Variants of an antibody Fv against flavodoxin

The target is flavodoxin from Clostridium: MKKVSIIYWSLGGNIEVLANVIADSAKEHGAEVILKHVADADVEDVRNADAVAFGSPAKDSTKIEQREMHPFIENLSELKFENKECILFATYGWIENTFMDIWKKEMKSYGFNIIGDLAVKESPTKAQIEHAKELGKMLAQ

The starting Fv, numbered sequentially along each chain, is: VH: QITLKESGPTLVKPTQTLTLTCTFSGFSLSTDEVSISWIRQPPGKALEWLALILYDDKEINNPSLKSRLTVTKDTSKNQVVLTMTNMDPVDTATYYCARSRGLGAFDYWGQGTLVTVSS VL: DIQMTQSPSSLSTSVGDRVTITCRASQGIFKFLAWYQQKPGKAPKLLIYEASKLQSGVASRFSGSGSGTDFTFTISSLQPEDVATYFCQQKYFGVYTFGQGTKLEIK

Predicted complex (target, then binder):
Amino acid sequence: MKKVSIIYWSLGGNIEVLANVIADSAKEHGAEVILKHVADADVEDVRNADAVAFGSPAKDSTKIEQREMHPFIENLSELKFENKECILFATYGWIENTFMDIWKKEMKSYGFNIIGDLAVKESPTKAQIEHAKELGKMLAQ
Amino acid sequence: QITLKESGPTLVKPTQTLTLTCTFSGFSLSTDEVSISWIRQPPGKALEWLALILYDDKEINNPSLKSRLTVTKDTSKNQVVLTMTNMDPVDTATYYCARSRGLGAFDYWGQGTLVTVSS
Amino acid sequence: DIQMTQSPSSLSTSVGDRVTITCRASQGIFKFLAWYQQKPGKAPKLLIYEASKLQSGVASRFSGSGSGTDFTFTISSLQPEDVATYFCQQKYFGVYTFGQGTKLEIK
Repeated sequence: MKKVSIIYWSLGGNIEVLANVIADSAKEHGAEVILKHVADADVEDVRNADAVAFGSPAKDSTKIEQREMHPFIENLSELKFENKECILFATYGWIENTFMDIWKKEMKSYGFNIIGDLAVKESPTKAQIEHAKELGKMLAQ
Repeated sequence: QITLKESGPTLVKPTQTLTLTCTFSGFSLSTDEVSISWIRQPPGKALEWLALILYDDKEINNPSLKSRLTVTKDTSKNQVVLTMTNMDPVDTATYYCARSRGLGAFDYWGQGTLVTVSS
Repeated sequence: DIQMTQSPSSLSTSVGDRVTITCRASQGIFKFLAWYQQKPGKAPKLLIYEASKLQSGVASRFSGSGSGTDFTFTISSLQPEDVATYFCQQKYFGVYTFGQGTKLEIK
């Protein structure tokens, strides 16, 4: 059974919606899923997973959430994740979406294999919910 | 059993280059996803992290010292080597090597070696 | 870059007493803080990592708490063998910084 860890930071809305959609889809496709707010996660949740997902709102056009998620991500810098499958999901407001490309580059530098991403402006559309389900399926396969 | 041990000169003159070797056993840099750091402690003072090396030879250095530091490894010998150029009396300290498993902390330390820098 | 300030710098107390040491970071480090014990002439020993997680083989009288900038280390009941210097340490953006230490003595 493939182990999938989904780790996210939420202000109380759309990131959590996306996280649950991805988690439910991964479970539906046969994965053993750990779903945690980053405050409850640790590095072993990433290390021990076969595939991971990270979710964060944007802080600004270049940065993800800076108080908890970014420090967590930076603490992965000393590990090698030899092609570990990874998706990234995010929400943003009235800003440019350049943070996702920067975030993908950072994760690739740690050895992750980015197999998909989803950045949603404010609330997800119906099509974006279907995209989140597809990301969950990809994590499980 | 996990062990680390520092070796090298205990006395160095100002301007010389210090070379220290950390010999370790009970784990593998290439397979155990760990890093080795060098950390020093001047007598009676706080610890100062110097640099680390990863399984893939990626080196991360303390920014305040990075022009003086080189860390290399020989996985076949279970050794990590610190080279520090242009030594000065203020660099007098006990030098430790220590292991990290990416938990933001050093779980195993060598006994340390005192290096005195004097003319 | 990040400064770690420990308080107090020294502490003298009795066997059985509760000991509290604090560490403050100059900017937020989430939970990535560790505590070490160092006895004279010895290497530091890791006690606590990620602010509150007890390292394997460490006595349960040691504990840690906090997040962000303010962290607390506690010995619930001081034992004679706990006489040592205690250091906090953080990792932020790949750089490690240690506190200046707290020297703990028995009256």

All structures and outcomes here are predicted by a model, and none is measured.

Problem: The first trial makes the light-chain mutation F30T in CDR-L1. What happens when an aromatic ring gives way to a small polar side chain?

Solution: The variant ranks lower, so the start remains the running best. Light-chain F30 lies against target V38, A39, E68 and P71, while the threonine variant cannot be placed with confidence. Threonine probably covers too little of this largely nonpolar patch.

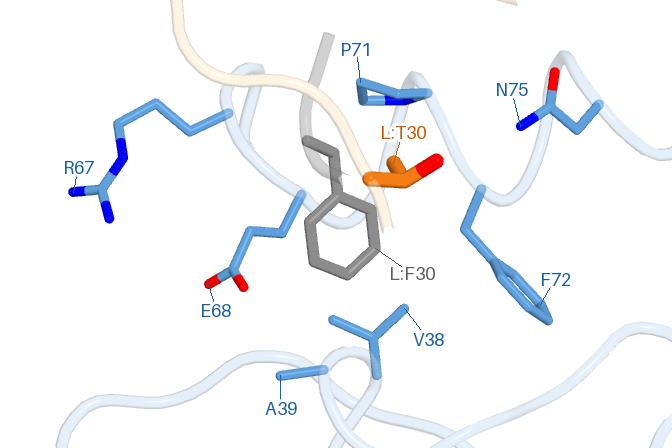
Light-chain F30T near target V38, A39, E68 and P71, with the old side chain gray, the new one orange and target residues blue. The close-ups each come from a single predicted structure, whose polar contacts are dashed; only those that persist from model to model count as bonds in the text.

Problem: How does heavy-chain G102Y, which adds a ring to CDR-H3, fare?

Solution: It ranks lower. The glycine only grazes target V43, N75, E78 and L79, and with tyrosine no reliable pose emerges. The loop may need glycine's small size or backbone freedom.

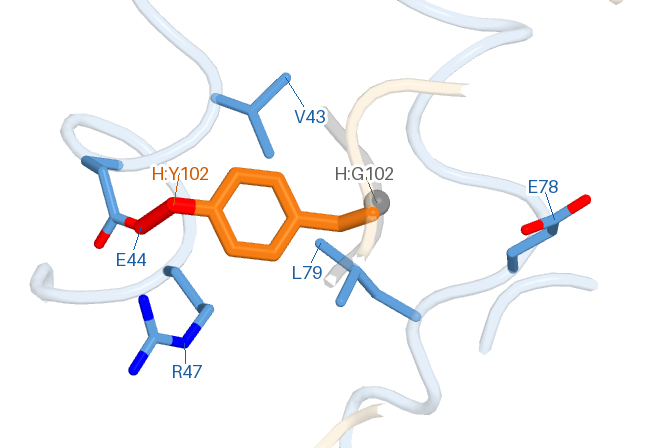
Heavy-chain G102Y with target V43, E44, R47, E78 and L79.

Problem: Next door, heavy-chain R101W trades a positive charge for an indole. Which way does the ranking move?

Solution: The design ranks lower. Heavy-chain R101 makes a backbone hydrogen bond with target R47, although their like charges sit close together. Tryptophan removes that repulsion, yet leaves the binding mode uncertain. The contacts do not explain why.

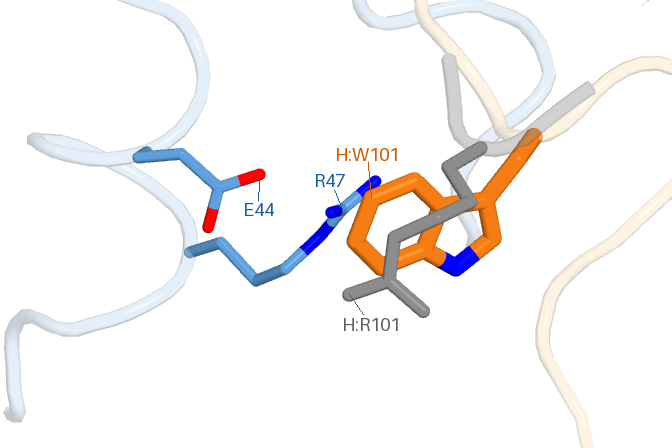
Heavy-chain R101W with target E44 and R47.

Problem: What does reversing a charge in CDR-L2, through light-chain E50R, do?

Solution: The reversal ranks lower. Light-chain E50 sits near the similarly negative target D42, so arginine looks complementary, but the model finds no convincing complex. Light-chain K53 already pairs with that aspartate, and another long cation may crowd it.

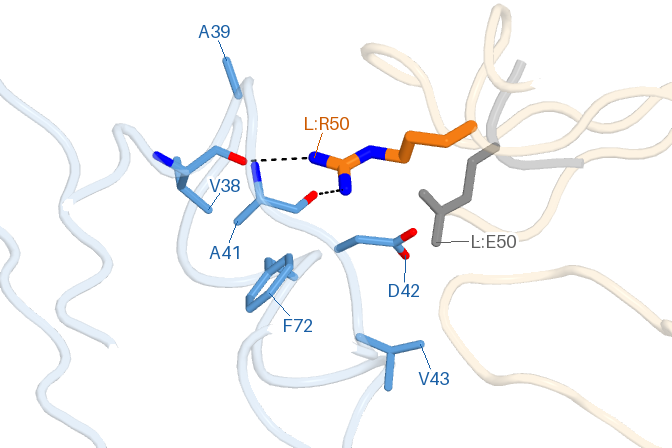
Light-chain E50R with target A41, D42 and V43.

Problem: Light-chain K91H puts an imidazole in CDR-L3. How does it compare with lysine?

Solution: Histidine ranks lower. The lysine rests against target E78 and forms a salt bridge with it, whereas the variant has no dependable pose. Being shorter and mostly neutral, histidine is probably a poor partner for the carboxylate.

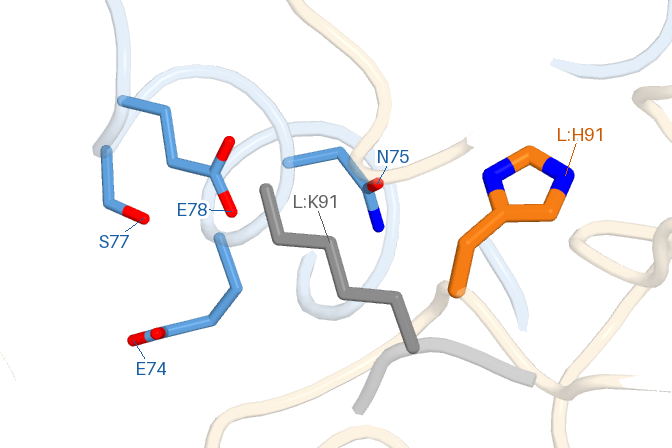
Light-chain K91H, laid onto the earlier design's pose, with target E74, N75, S77 and E78.

Problem: Back in CDR-L1, what follows from the acidic mutation light-chain F30D?

Solution: This ranks lower than the start. The ring covering target V38, A39, E68 and P71 is gone, and the Fv's placement becomes unsure. Aspartate offers little nonpolar surface and may also repel target E68.

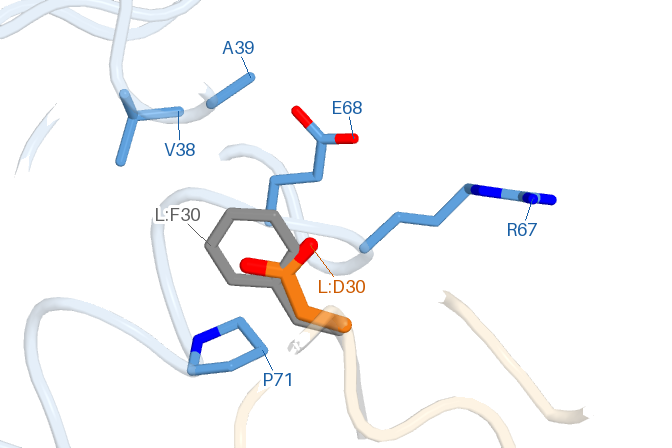
Light-chain F30D, laid onto the earlier design's pose, with target V38, A39, E68 and P71.

Problem: Heavy-chain S100N exchanges a hydroxyl for an amide in CDR-H3. What is the effect?

Solution: The ranking is about the same, and serine is kept. Either residue merely brushes target E78, which suggests that neither contributes much to the interface.

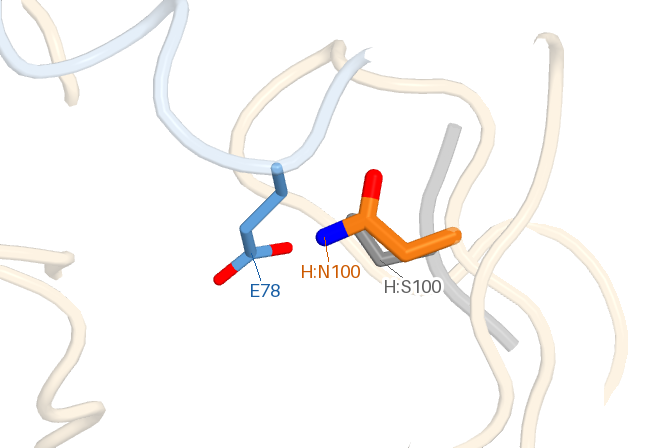
Heavy-chain S100N with target E78.

Problem: Where does heavy-chain R101Y, with a phenol in CDR-H3, land?

Solution: It ranks lower. Arginine's backbone hydrogen bond and charge repulsion with target R47 give way to a complex too uncertain to read. Since both aromatics fare poorly, this loop may accommodate a flexible chain more easily than a rigid ring.

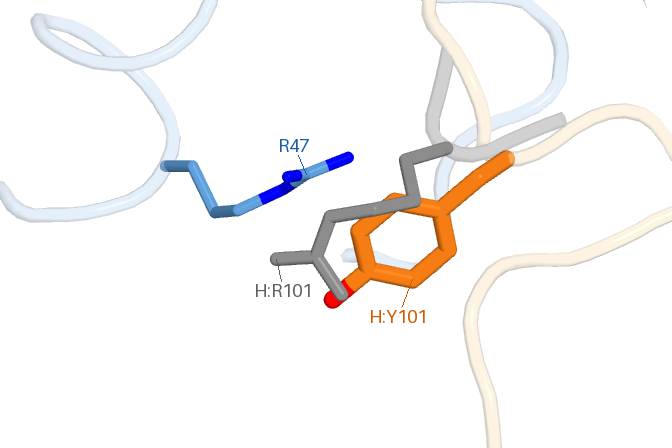
Heavy-chain R101Y with target R47.

Problem: What about a small hydrophobic residue in CDR-L3, light-chain K91V?

Solution: Valine ranks lower, and the start is still the running best. It cannot reproduce lysine's salt bridge to target E78, and no trustworthy pose results. Taken with histidine, this points to a need for length, positive charge or both.

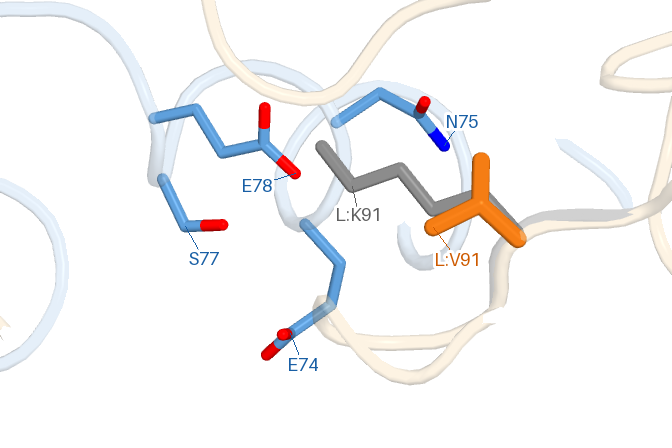
Light-chain K91V, laid onto the earlier design's pose, with target E74, N75, S77 and E78.

Problem: Heavy-chain E33G removes an acidic side chain from CDR-H1. How does the design respond?

Solution: It ranks higher and becomes the running best. The glutamate forms a salt bridge with target R47, while glycine only skims target E78 and L79. Elsewhere, light-chain Y92 settles against target P71 and the repulsion between heavy-chain R101 and target R47 disappears, though light-chain K91 loses its salt bridge to target E78. Removing bulk and negative charge near that target glutamate may let the Fv seat better overall.

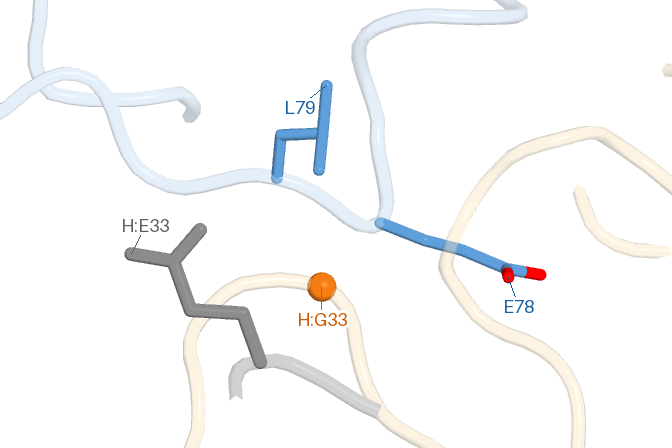
Heavy-chain E33G, with the old binder laid onto the new pose, beside target E78 and L79.

Problem: With that glycine carried forward, what comes of enlarging a CDR-H2 ring through heavy-chain Y55W?

Solution: Tryptophan ranks higher and joins the running best. Tyrosine leans on target K80, whereas tryptophan spans target L79 and K80 and hydrogen bonds to the backbone of target E78. The indole seems to suit this loop by combining a broad face with an NH donor.

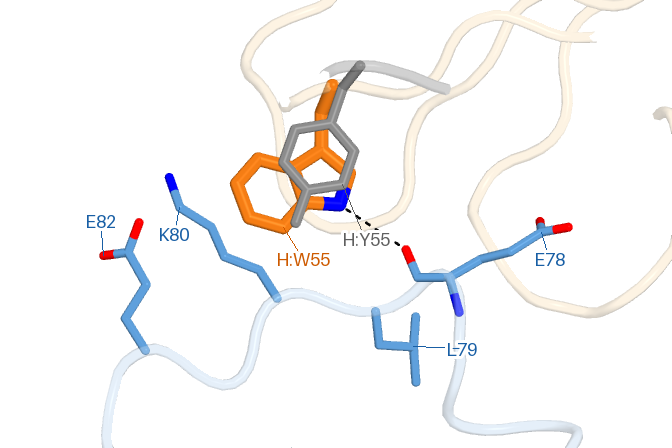
Heavy-chain Y55W with target E78, L79, K80 and E82.

Problem: Light-chain Y96Q swaps a phenol for an amide in CDR-L3. Where does it rank?

Solution: Far lower. The tyrosine both presses against target E78 and hydrogen bonds to it, and with glutamine the model cannot settle on a pose. Glutamine can donate hydrogen bonds too, but a shorter neutral chain may engage this carboxylate poorly.

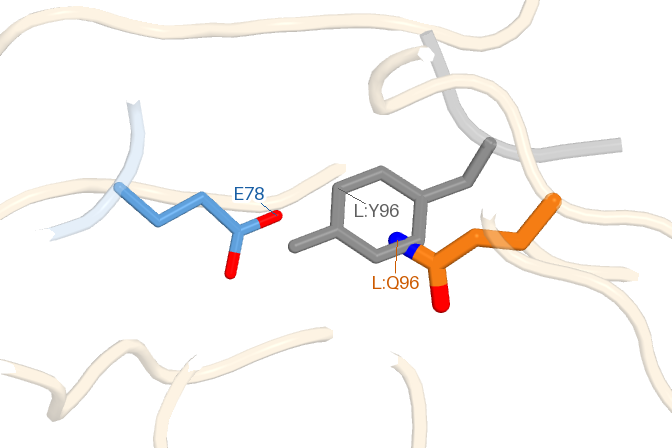
Light-chain Y96Q with target E78.

Problem: How does light-chain F30D behave now that the heavy chain carries E33G and Y55W?

Solution: It ranks far lower than the running best. Here the phenylalanine covers target F72 as well as V38, A39, E68 and P71, and aspartate again yields no credible complex. The heavy-chain gains apparently cannot stand in for this hydrophobic contact.

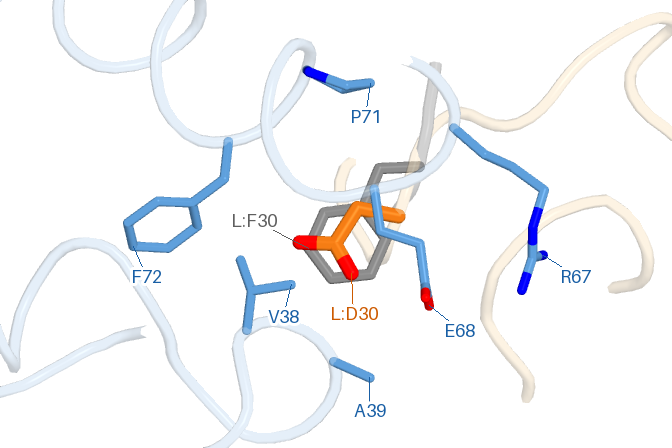
Light-chain F30D with target V38, A39, E68, P71 and F72.

Problem: Heavy-chain L54G removes a side chain from CDR-H2. What does glycine do here?

Solution: The variant ranks far lower. Leucine sits against target E78, and without it the predicted arrangement is unreliable. It may help enclose that glutamate, and glycine may also loosen the loop that presents heavy-chain W55.

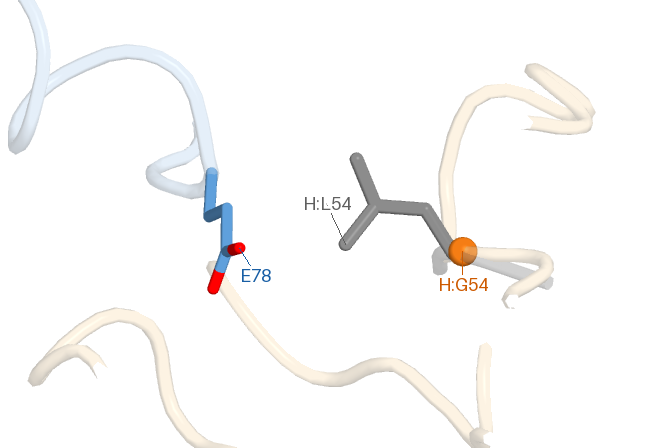
Heavy-chain L54G with target E78.

Problem: In the same loop, how does heavy-chain W55N, a compact amide, compare with the indole?

Solution: Asparagine ranks lower, so tryptophan stays. The hydrogen bond to the target E78 backbone and the packing against target L79 and K80 dwindle to a faint touch on K80. Heavy-chain D32 also loses its salt bridge to target R47 and its packing against K80. Heavy-chain D56 now meets target K80, and heavy-chain R101 regains both its backbone hydrogen bond and its repulsion with target R47. A large ring thus appears to help position the neighbouring loops.

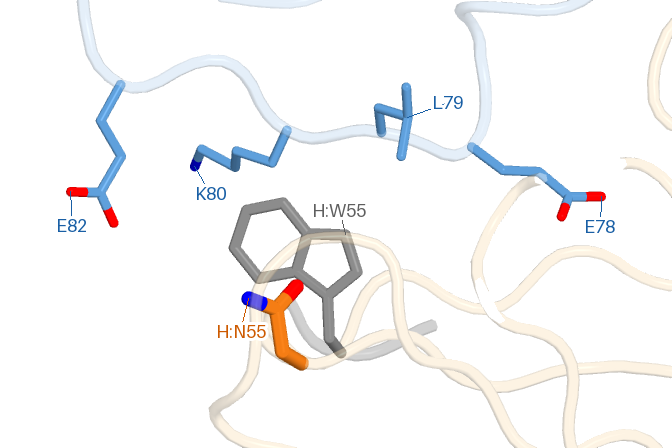
Heavy-chain W55N with target E78, L79, K80 and E82.

Problem: Light-chain Y96R brings a positive charge into CDR-L3. What is the outcome?

Solution: Arginine ranks higher and is carried forward. Tyrosine's hydrogen bond and packing with target E78 are replaced by a salt bridge, and heavy-chain L103 comes to rest on target V43. Arginine and tyrosine both reach farther than glutamine, and the complementary charge probably gives arginine the edge.

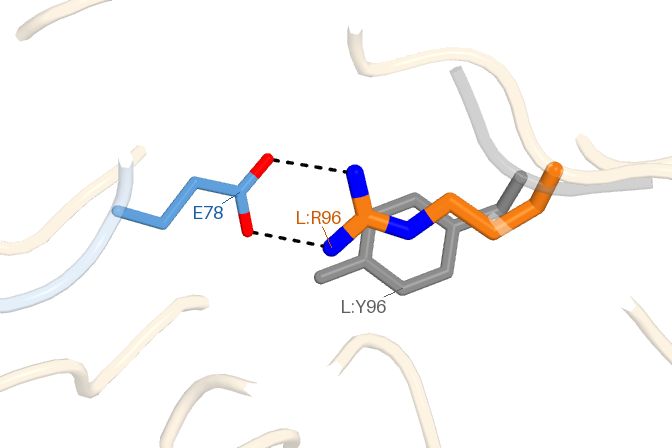
Light-chain Y96R with target E78.

Problem: Heavy-chain G102A adds a single methyl group to CDR-H3. How does it fare?

Solution: It ranks lower, and glycine is retained. Alanine packs against target L79, which glycine hardly reaches, so the contacts alone do not account for the result. As with tyrosine here, a side chain may disturb the loop's shape or fit.

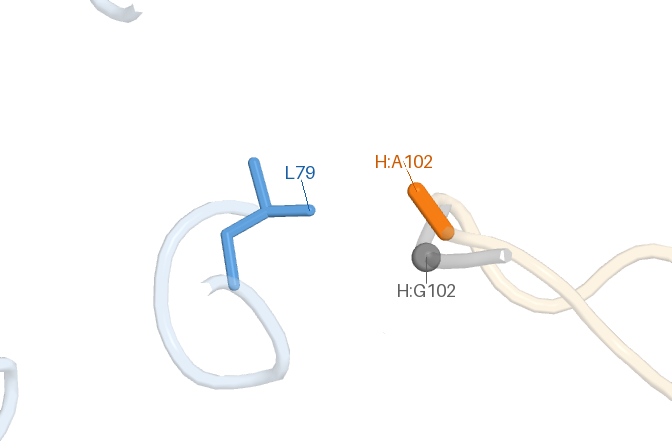
Heavy-chain G102A with target L79.

The best design overall combines heavy-chain E33G and Y55W with light-chain Y96R. It ranks far higher than the start, and its interface is predicted with moderate confidence. Its sequence is: VH: QITLKESGPTLVKPTQTLTLTCTFSGFSLSTDGVSISWIRQPPGKALEWLALILWDDKEINNPSLKSRLTVTKDTSKNQVVLTMTNMDPVDTATYYCARSRGLGAFDYWGQGTLVTVSS VL: DIQMTQSPSSLSTSVGDRVTITCRASQGIFKFLAWYQQKPGKAPKLLIYEASKLQSGVASRFSGSGSGTDFTFTISSLQPEDVATYFCQQKYFGVRTFGQGTKLEIK

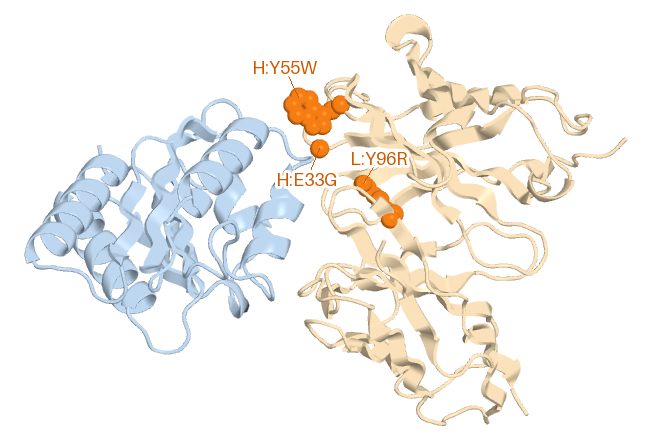
The whole final complex, with the target pale blue, the binder pale orange and side chains that differ from the start as orange spheres.

What, then, does this flavodoxin want from a binder? The predictions favor surrounding target E78 with long positive side chains and nonpolar support. In the final model, light-chain K91 and R96 form salt bridges to it, heavy-chain L54 lies against it, and heavy-chain W55 hydrogen bonds to its backbone while covering target L79 and K80.

They also favor an aromatic ring at light-chain position 30, over target V38, A39, P71 and F72. Light-chain F32, Y92 and F93 extend the aromatic cover along the target helix from H70 to N75, while heavy-chain D32 pairs with target R47 and light-chain K53 with target D42, although no trial tests these binder positions.

On the heavy chain, the predictions prefer glycine to glutamate at 33, and disfavor aromatics at 101, added bulk at 102 and small residues at 54 or 55. On the light chain, they disfavor small polar or acidic residues at 30, arginine at 50, shorter uncharged residues at 91 and glutamine at 96.